# Reading a minibinder interface, residue by residue

Our target is a DUF4440 domain-containing protein from Actinomycetes: MTGASAPPVVEYSPPTEEDLAAIRQIVADTESAYNTNDAELMTKHFARNATVVNAMGVTLSGVDAIVEATRQGLAGFLRDEHVRYDLLDVLFVRPDVALAYKGARATDAEGNLLDAEHVMKVLYVVVKEDGRWWTVARHHTLVR

Our starting design is a 75-residue helical minibinder: MSLEEMIKKGYPPEEILEYVRKDAQVIVEIYGEEQKELLEKALKLFEFFVKNATEENLKKAAKIWRDLVPGFGGP

Predicted complex (target, then binder):
């Protein structure tokens, strides 16, 4: 292309049902792990060089830093917290690269919602490598 | 026992503050000393609401804590 044009719609469609199920499972595993304080499950899907930016604006670089902060947080200041996650949308920008959008609400220990609206929105950047989807970035935004 | 449960059960305000202060110490341990200024500001706001410790004020304090130190958004 040698000329200027309007911005494109960037979209790869259709993804396989297996790809969508795998991405849904990444989000479901993070919910289950949060609610059971399971740091191994919470971090199961990170690539070795993944990054997390948390809602405090702290960057964790690499899976080892992410695992350590997750283990300490789930055992510490998150020990009594419970969540409900909703996968709001998935945009495939390539057959093997997707953006997953998650909303979060707090619940009590019985699963009753404490928030009517999503109070945190989270972007996952996920990449398929050798038949498996990996999280390479996770970024949190507090919703005011 | 969560902060919300302590509030619902009418725990004394000084016990609720100690719970929050302990969590603040853990957050500094995990994320570093540079977080102390944010946490001190959050604790001052929490203490302001706790000085008139109605259930409504304690709920406001807990929301401010969650929004300023959003461990809820978590890992």

All structures and binding outcomes here are computational predictions, not experimental measurements.

The binder's second helix lays D23, I27, I30 and Y31 around target F77, with I27 and Y31 also touching target M56. Binder Q35, on the third helix, reaches the same methionine, and P70, on the fourth, meets target A55. Salt bridges join binder D23 to target R79 and binder R66 to target D115, while binder M1 and Y19 hydrogen-bond to target D80.

We compare each mutant with the parent, the best design so far. Substitutions are always in the binder.

## The second helix and its surroundings

Problem: Is the interaction with the target likely to be reinforced by I30T/Y31L?

Solution: No, it is likely undermined severely, and no reliable pose emerges. In the parent, I30 rests on target A69, Q72 and F77, while Y31 covers target M56, V58 and F77 and hydrogen-bonds to N54. Smaller side chains probably leave this patch underfilled, though we cannot apportion the blame.

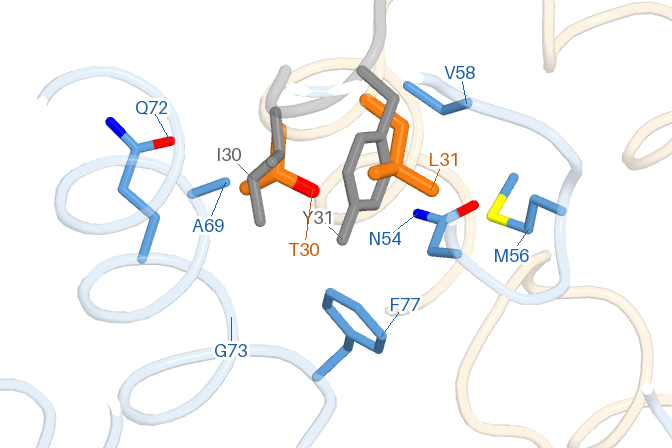
I30T/Y31L laid onto the parent's pose near target N54, M56 and F77, with old side chains gray, new ones orange and target residues blue. Throughout, dashed lines are the polar contacts of just the one model drawn; a bond that most other predictions lack is treated as absent in the text.

Problem: Is predicted binding lost with D23P?

Solution: Yes, it declines, and the pose becomes uncertain. D23 lies against target F77 and pairs with R79. Proline has no charge for that salt bridge and may also distort the helix.

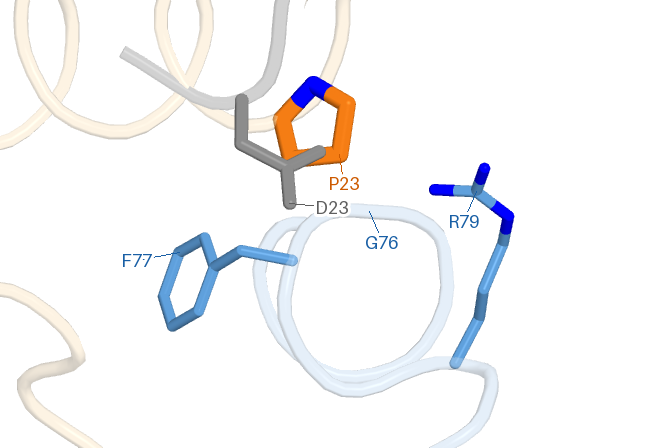
D23P beside target G76, F77 and R79.

Problem: Would you expect Y31W/L38E to help this binder engage the target?

Solution: No, it should hinder engagement. Tryptophan touches target N54, V58 and L60, but gives up tyrosine's hydrogen bond and its contacts with M56 and F77. Position 38 only grazes target M56 either way. The bulkier ring may fit poorly, though the glutamate could also contribute.

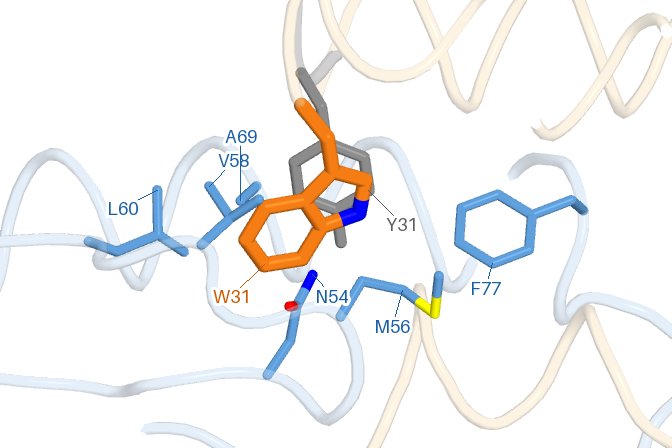
Y31W among target N54, M56, V58, L60 and F77.

Problem: Is E4P/Q35D likely to reinforce the interaction?

Solution: No, it likely undermines it, leaving no dependable pose. E4 only brushes target L114, whereas Q35 leans on target M56. A short, charged aspartate may suit methionine poorly, or proline may disturb the first helix.

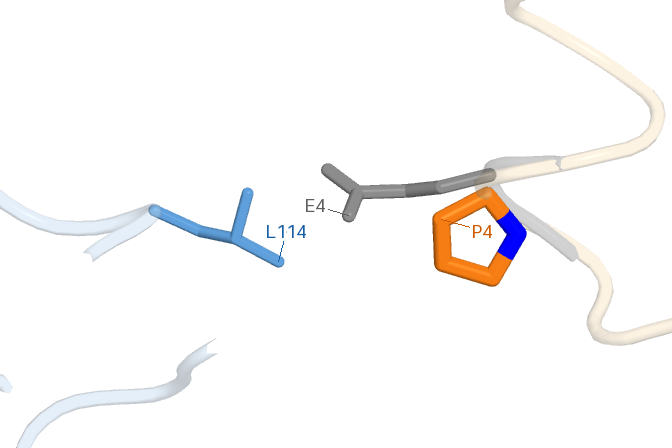
E4P laid onto the parent's pose near target L114.

Problem: Does the model lose binding with Y31K?

Solution: Yes, predicted binding falls sharply, with no trustworthy pose. This substitution stands alone, so position 31 clearly matters. A flexible, charged lysine is presumably a poor replacement for a flat ring against target M56, V58 and F77.

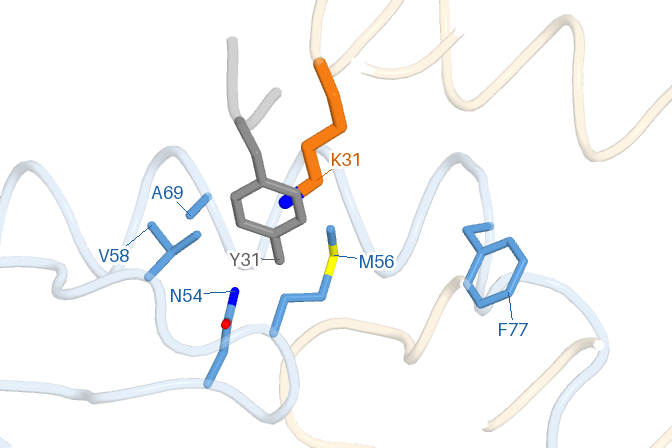
Y31K near target N54, M56, V58 and F77.

Problem: Would you expect I27T/P75D to help engagement?

Solution: No, it should hinder it greatly, and the binder finds no convincing placement. I27 sits against target M56 and F77, while P75 just skims target Y34. Both replacements are more polar and could be costly near such hydrophobic side chains.

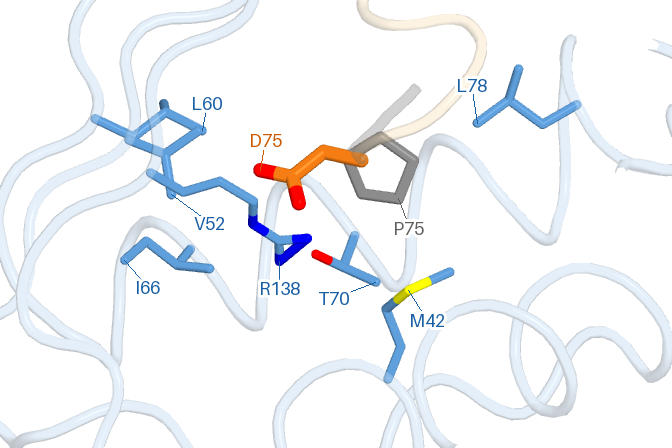
P75D with target M42, V52, L60, I66, T70, L78 and R138.

Problem: Is the interaction likely to be strengthened by E4M/I27A?

Solution: No, it is likely weakened. Position 4 remains marginal beside target L114, but alanine at 27 loses target M56 and scarcely reaches F77. Lost hydrophobic bulk is a plausible cause, although binder E5 also ends up near the like-charged target D108.

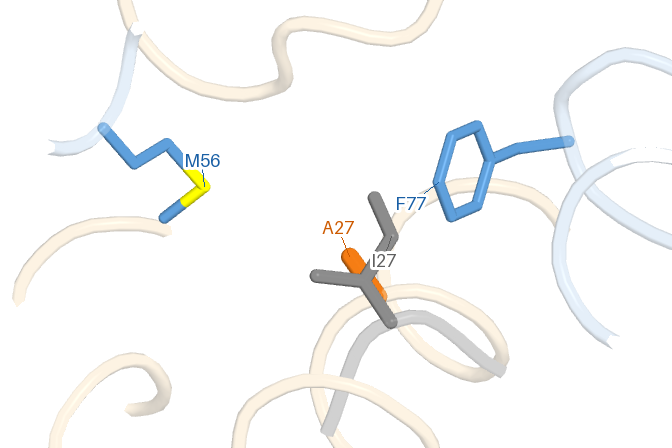
I27A facing target M56 and F77.

Problem: Is binding predicted to be lost with Y31K/L38M?

Solution: Yes, it declines steeply, and the pose is unresolved. Y31K alone does comparable damage, so methionine at 38, where leucine hardly meets target M56, evidently offers no rescue.

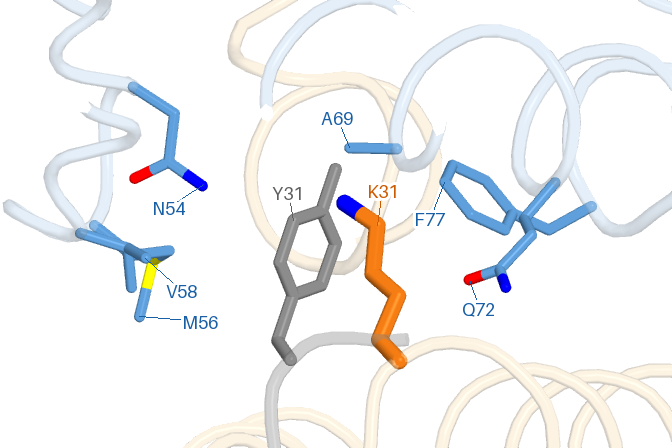
Y31K with target N54, M56, V58, A69, Q72 and F77.

## A binder loop and the fourth helix

Problem: Would you expect A53P to help the binder engage?

Solution: Yes, it should help, and this mutant becomes the parent. Neither residue at this loop position makes steady contact with the target. Elsewhere, binder D67 gains target L142, and binder P70 gains target N54 and F77. Proline may stiffen the loop and so position the fourth helix, but local contacts cannot explain the gain.

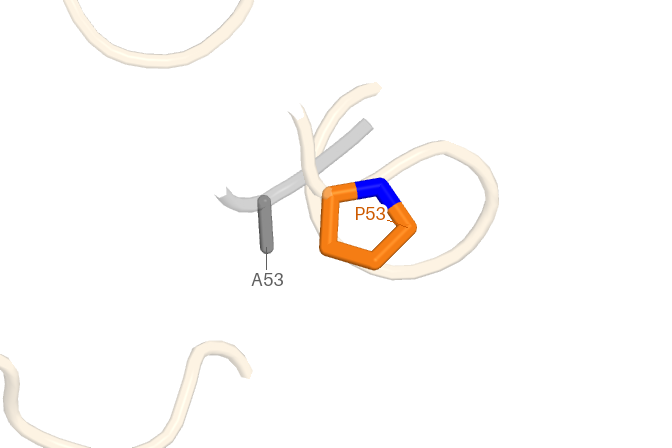
A53P, with no target residue close enough to be drawn.

Problem: Is G73I likely to reinforce the interaction?

Solution: No, it likely undermines it badly. The backbone of G73 hydrogen-bonds to target K102 and H140. Isoleucine trades those bonds for contact with target L78, the pose shifts, and binder I27 leaves target M56. Glycine's small size and flexibility probably let the backbone approach closely.

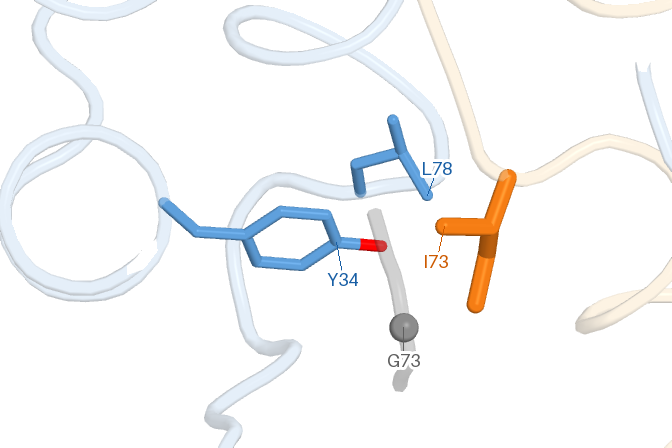
G73I near target Y34 and L78, with the parent laid onto the new pose.

## The third helix and the amino-terminal region

Problem: Is modelled binding lost with Q35E?

Solution: Yes, it declines. Glutamine lies on target M56, whereas glutamate only grazes target V58. Since the two are nearly the same shape, the charge probably sits badly beside these nonpolar residues.

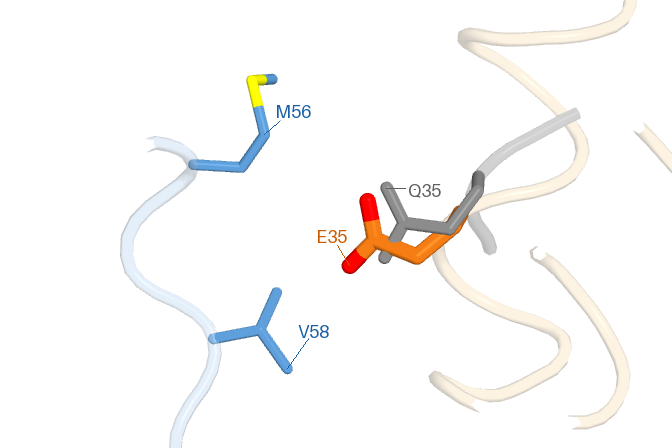
Q35E beside target M56 and V58.

Problem: Would you expect E4D/Q35K to aid engagement?

Solution: No, it should hinder it. Lysine hydrogen-bonds to the backbone of target M56, but binder I27 and P70 lose that methionine, and the shorter aspartate at 4 draws back from target L114. Every charged residue tried at 35 accompanies a decline, though only Q35E is isolated.

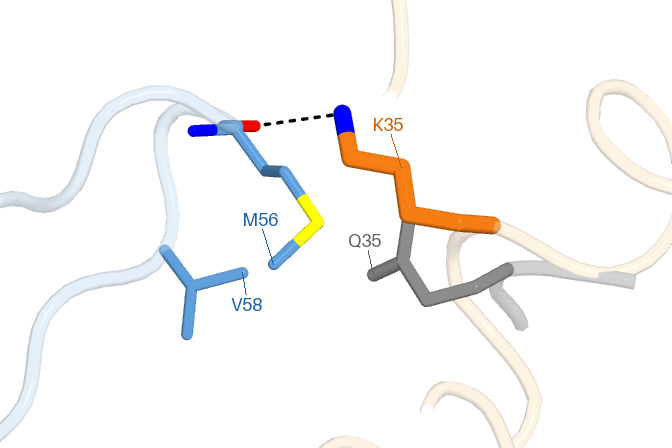
Q35K beside target M56 and V58.

Problem: Is the interaction likely to be reinforced by S2N/V26N?

Solution: Yes, it is likely reinforced, and both substitutions join A53P in the parent. N2 keeps serine's contact with target D80 and adds a hydrogen bond to E81. N26 keeps valine's contact with target G76, extends to F77 and hydrogen-bonds to its backbone. Neutral amides seem suited to this loop's polar groups, but neither earns the credit alone.

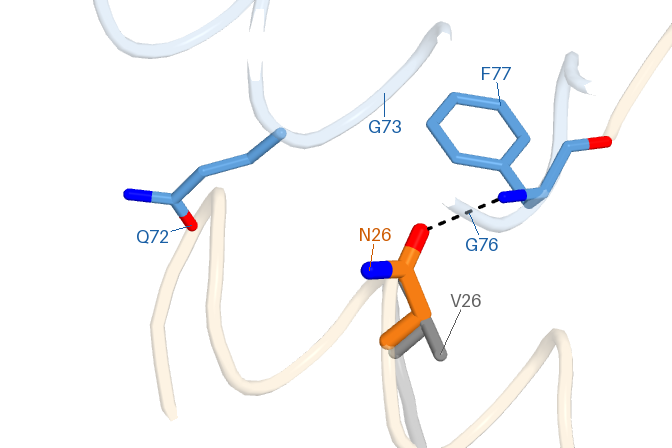
V26N near target Q72, G73, G76 and F77.

Problem: Is predicted binding lost with N2D/R66Q?

Solution: Yes, it drops, and the pose moves. Aspartate at 2 loses target E81 and barely reaches D80, plausibly repelled by both. Glutamine at 66 gives up the salt bridge to target D115. Either change could hurt, since both make the binder more negative opposite acidic residues.

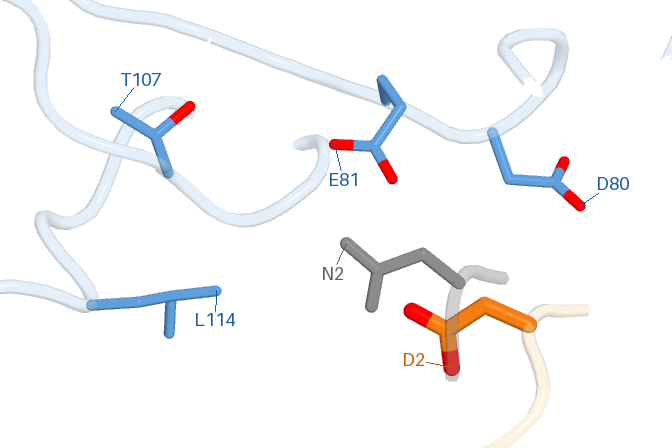
N2D near target D80, E81, T107 and L114.

Problem: Would you expect E4N to help engagement?

Solution: No, predicted engagement seems unaffected, so the parent stays. Asparagine removes a like charge near target D115 but loosens contact with target L114, and binder N2 loses its bond to target E81. These effects may roughly cancel.

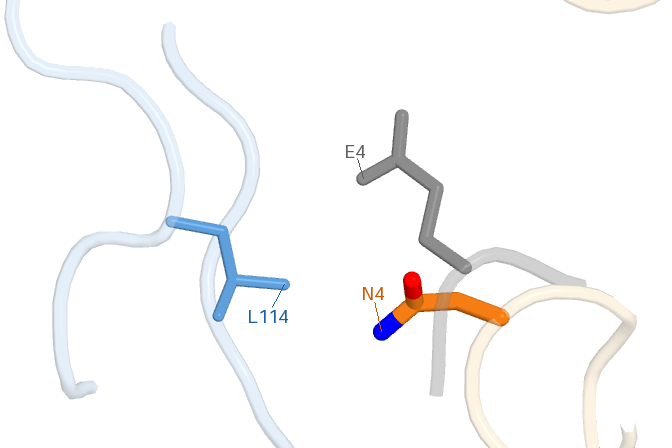
E4N beside target L114.

## Around target F77 and the neighbouring strands

Problem: Is I30F/R66S likely to strengthen the interaction?

Solution: No, it likely weakens it drastically, and no credible pose remains. Phenylalanine may crowd the space isoleucine fills among target A69, Q72 and F77, while serine cannot form arginine's salt bridge to target D115. We cannot separate the two effects.

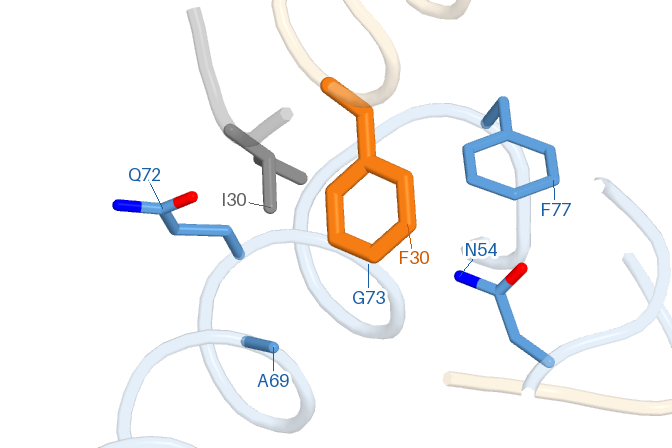
I30F among target N54, A69, Q72, G73 and F77.

Problem: Is computed binding lost with F72L?

Solution: No, it is preserved, without a gain that would replace the parent. Phenylalanine touches target A106, V119 and M120; leucine keeps the first two and exchanges M120 for V83. The backbone hydrogen bond moves from target Y34 to Y85. Apparently either hydrophobic side chain serves.

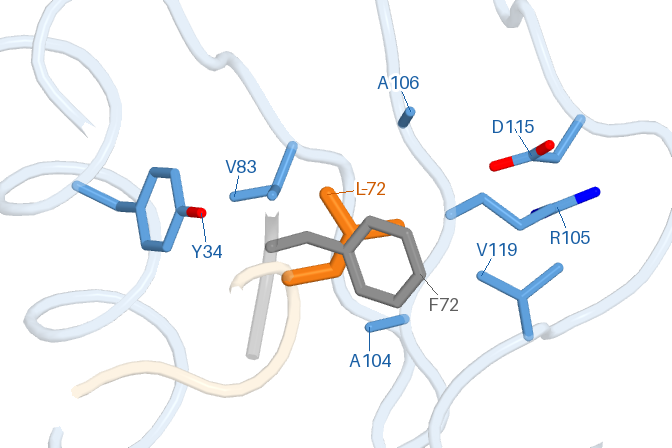
F72L near target Y34, V83, A104, A106 and V119.

Problem: Would you expect P70F to help this binder engage the target?

Solution: Yes, it should help, and we keep it. Proline touches target A55, M120 and L142; phenylalanine instead settles on A106 and V119 as the pose shifts. Binder L68 gains target M56 and binder V69 gains target E81, although binder I27 loses M56 and Y31 loses its bond to target N54. The ring may fill the nonpolar surface better, and removing proline may free the backbone to rearrange.

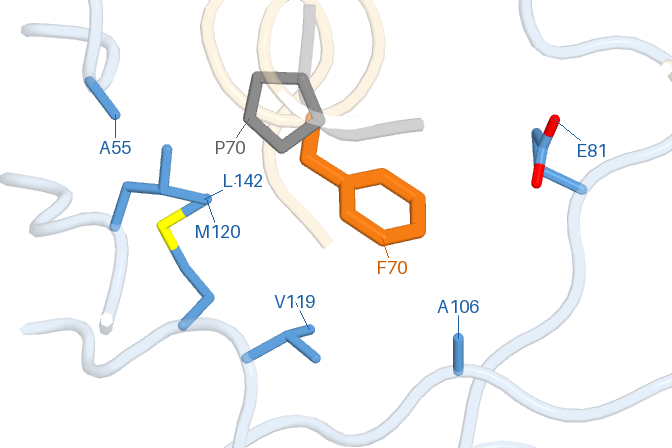
P70F among target A55, E81, A106, V119, M120 and L142.

## The whole interface

The best design carries S2N/V26N/A53P/P70F: MNLEEMIKKGYPPEEILEYVRKDAQNIVEIYGEEQKELLEKALKLFEFFVKNPTEENLKKAAKIWRDLVFGFGGP

Its interface is modelled with confidence, and its predicted binding is far better than that of the starting design.

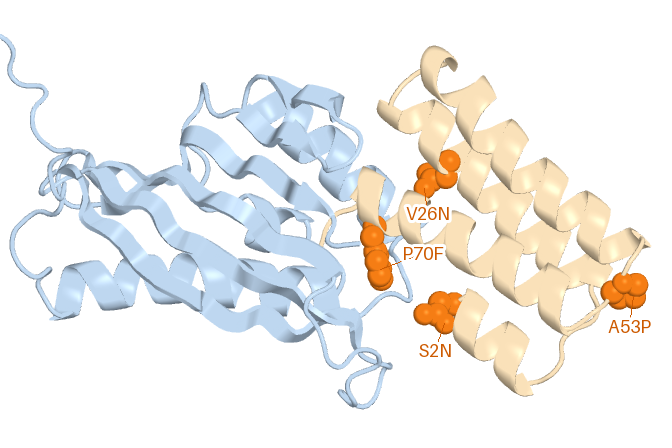
The final complex, with the target pale blue, the binder pale orange and side chains that differ from the start as orange spheres.

What does this target want? The predictions favor a hydrophobic cradle for target F77, built from binder I27, I30 and Y31. Tyrosine fares best among the residues tried at 31, even though its hydrogen bond is absent in the final pose. Around that cradle, they favor neutral amides at binder positions 2, 26 and 35, and retaining the D23 and R66 salt bridges to target R79 and D115.

Toward the binder's carboxyl end, they favor phenylalanine at 70 against target A106 and V119, a hydrophobic residue at 72, now against target M56 and F77, and glycine at 73, whose backbone now bonds to target Y34. Away from the interface, they prefer proline in the binder's loop at 53.

The changes to avoid, by these predictions, are proline at binder position 23, charge at 31 or 35, and bulk at 73. Shrinking I27, resizing I30 and adding negative charge opposite target D80, E81 or D115 also look unfavorable, though that evidence comes only from paired substitutions.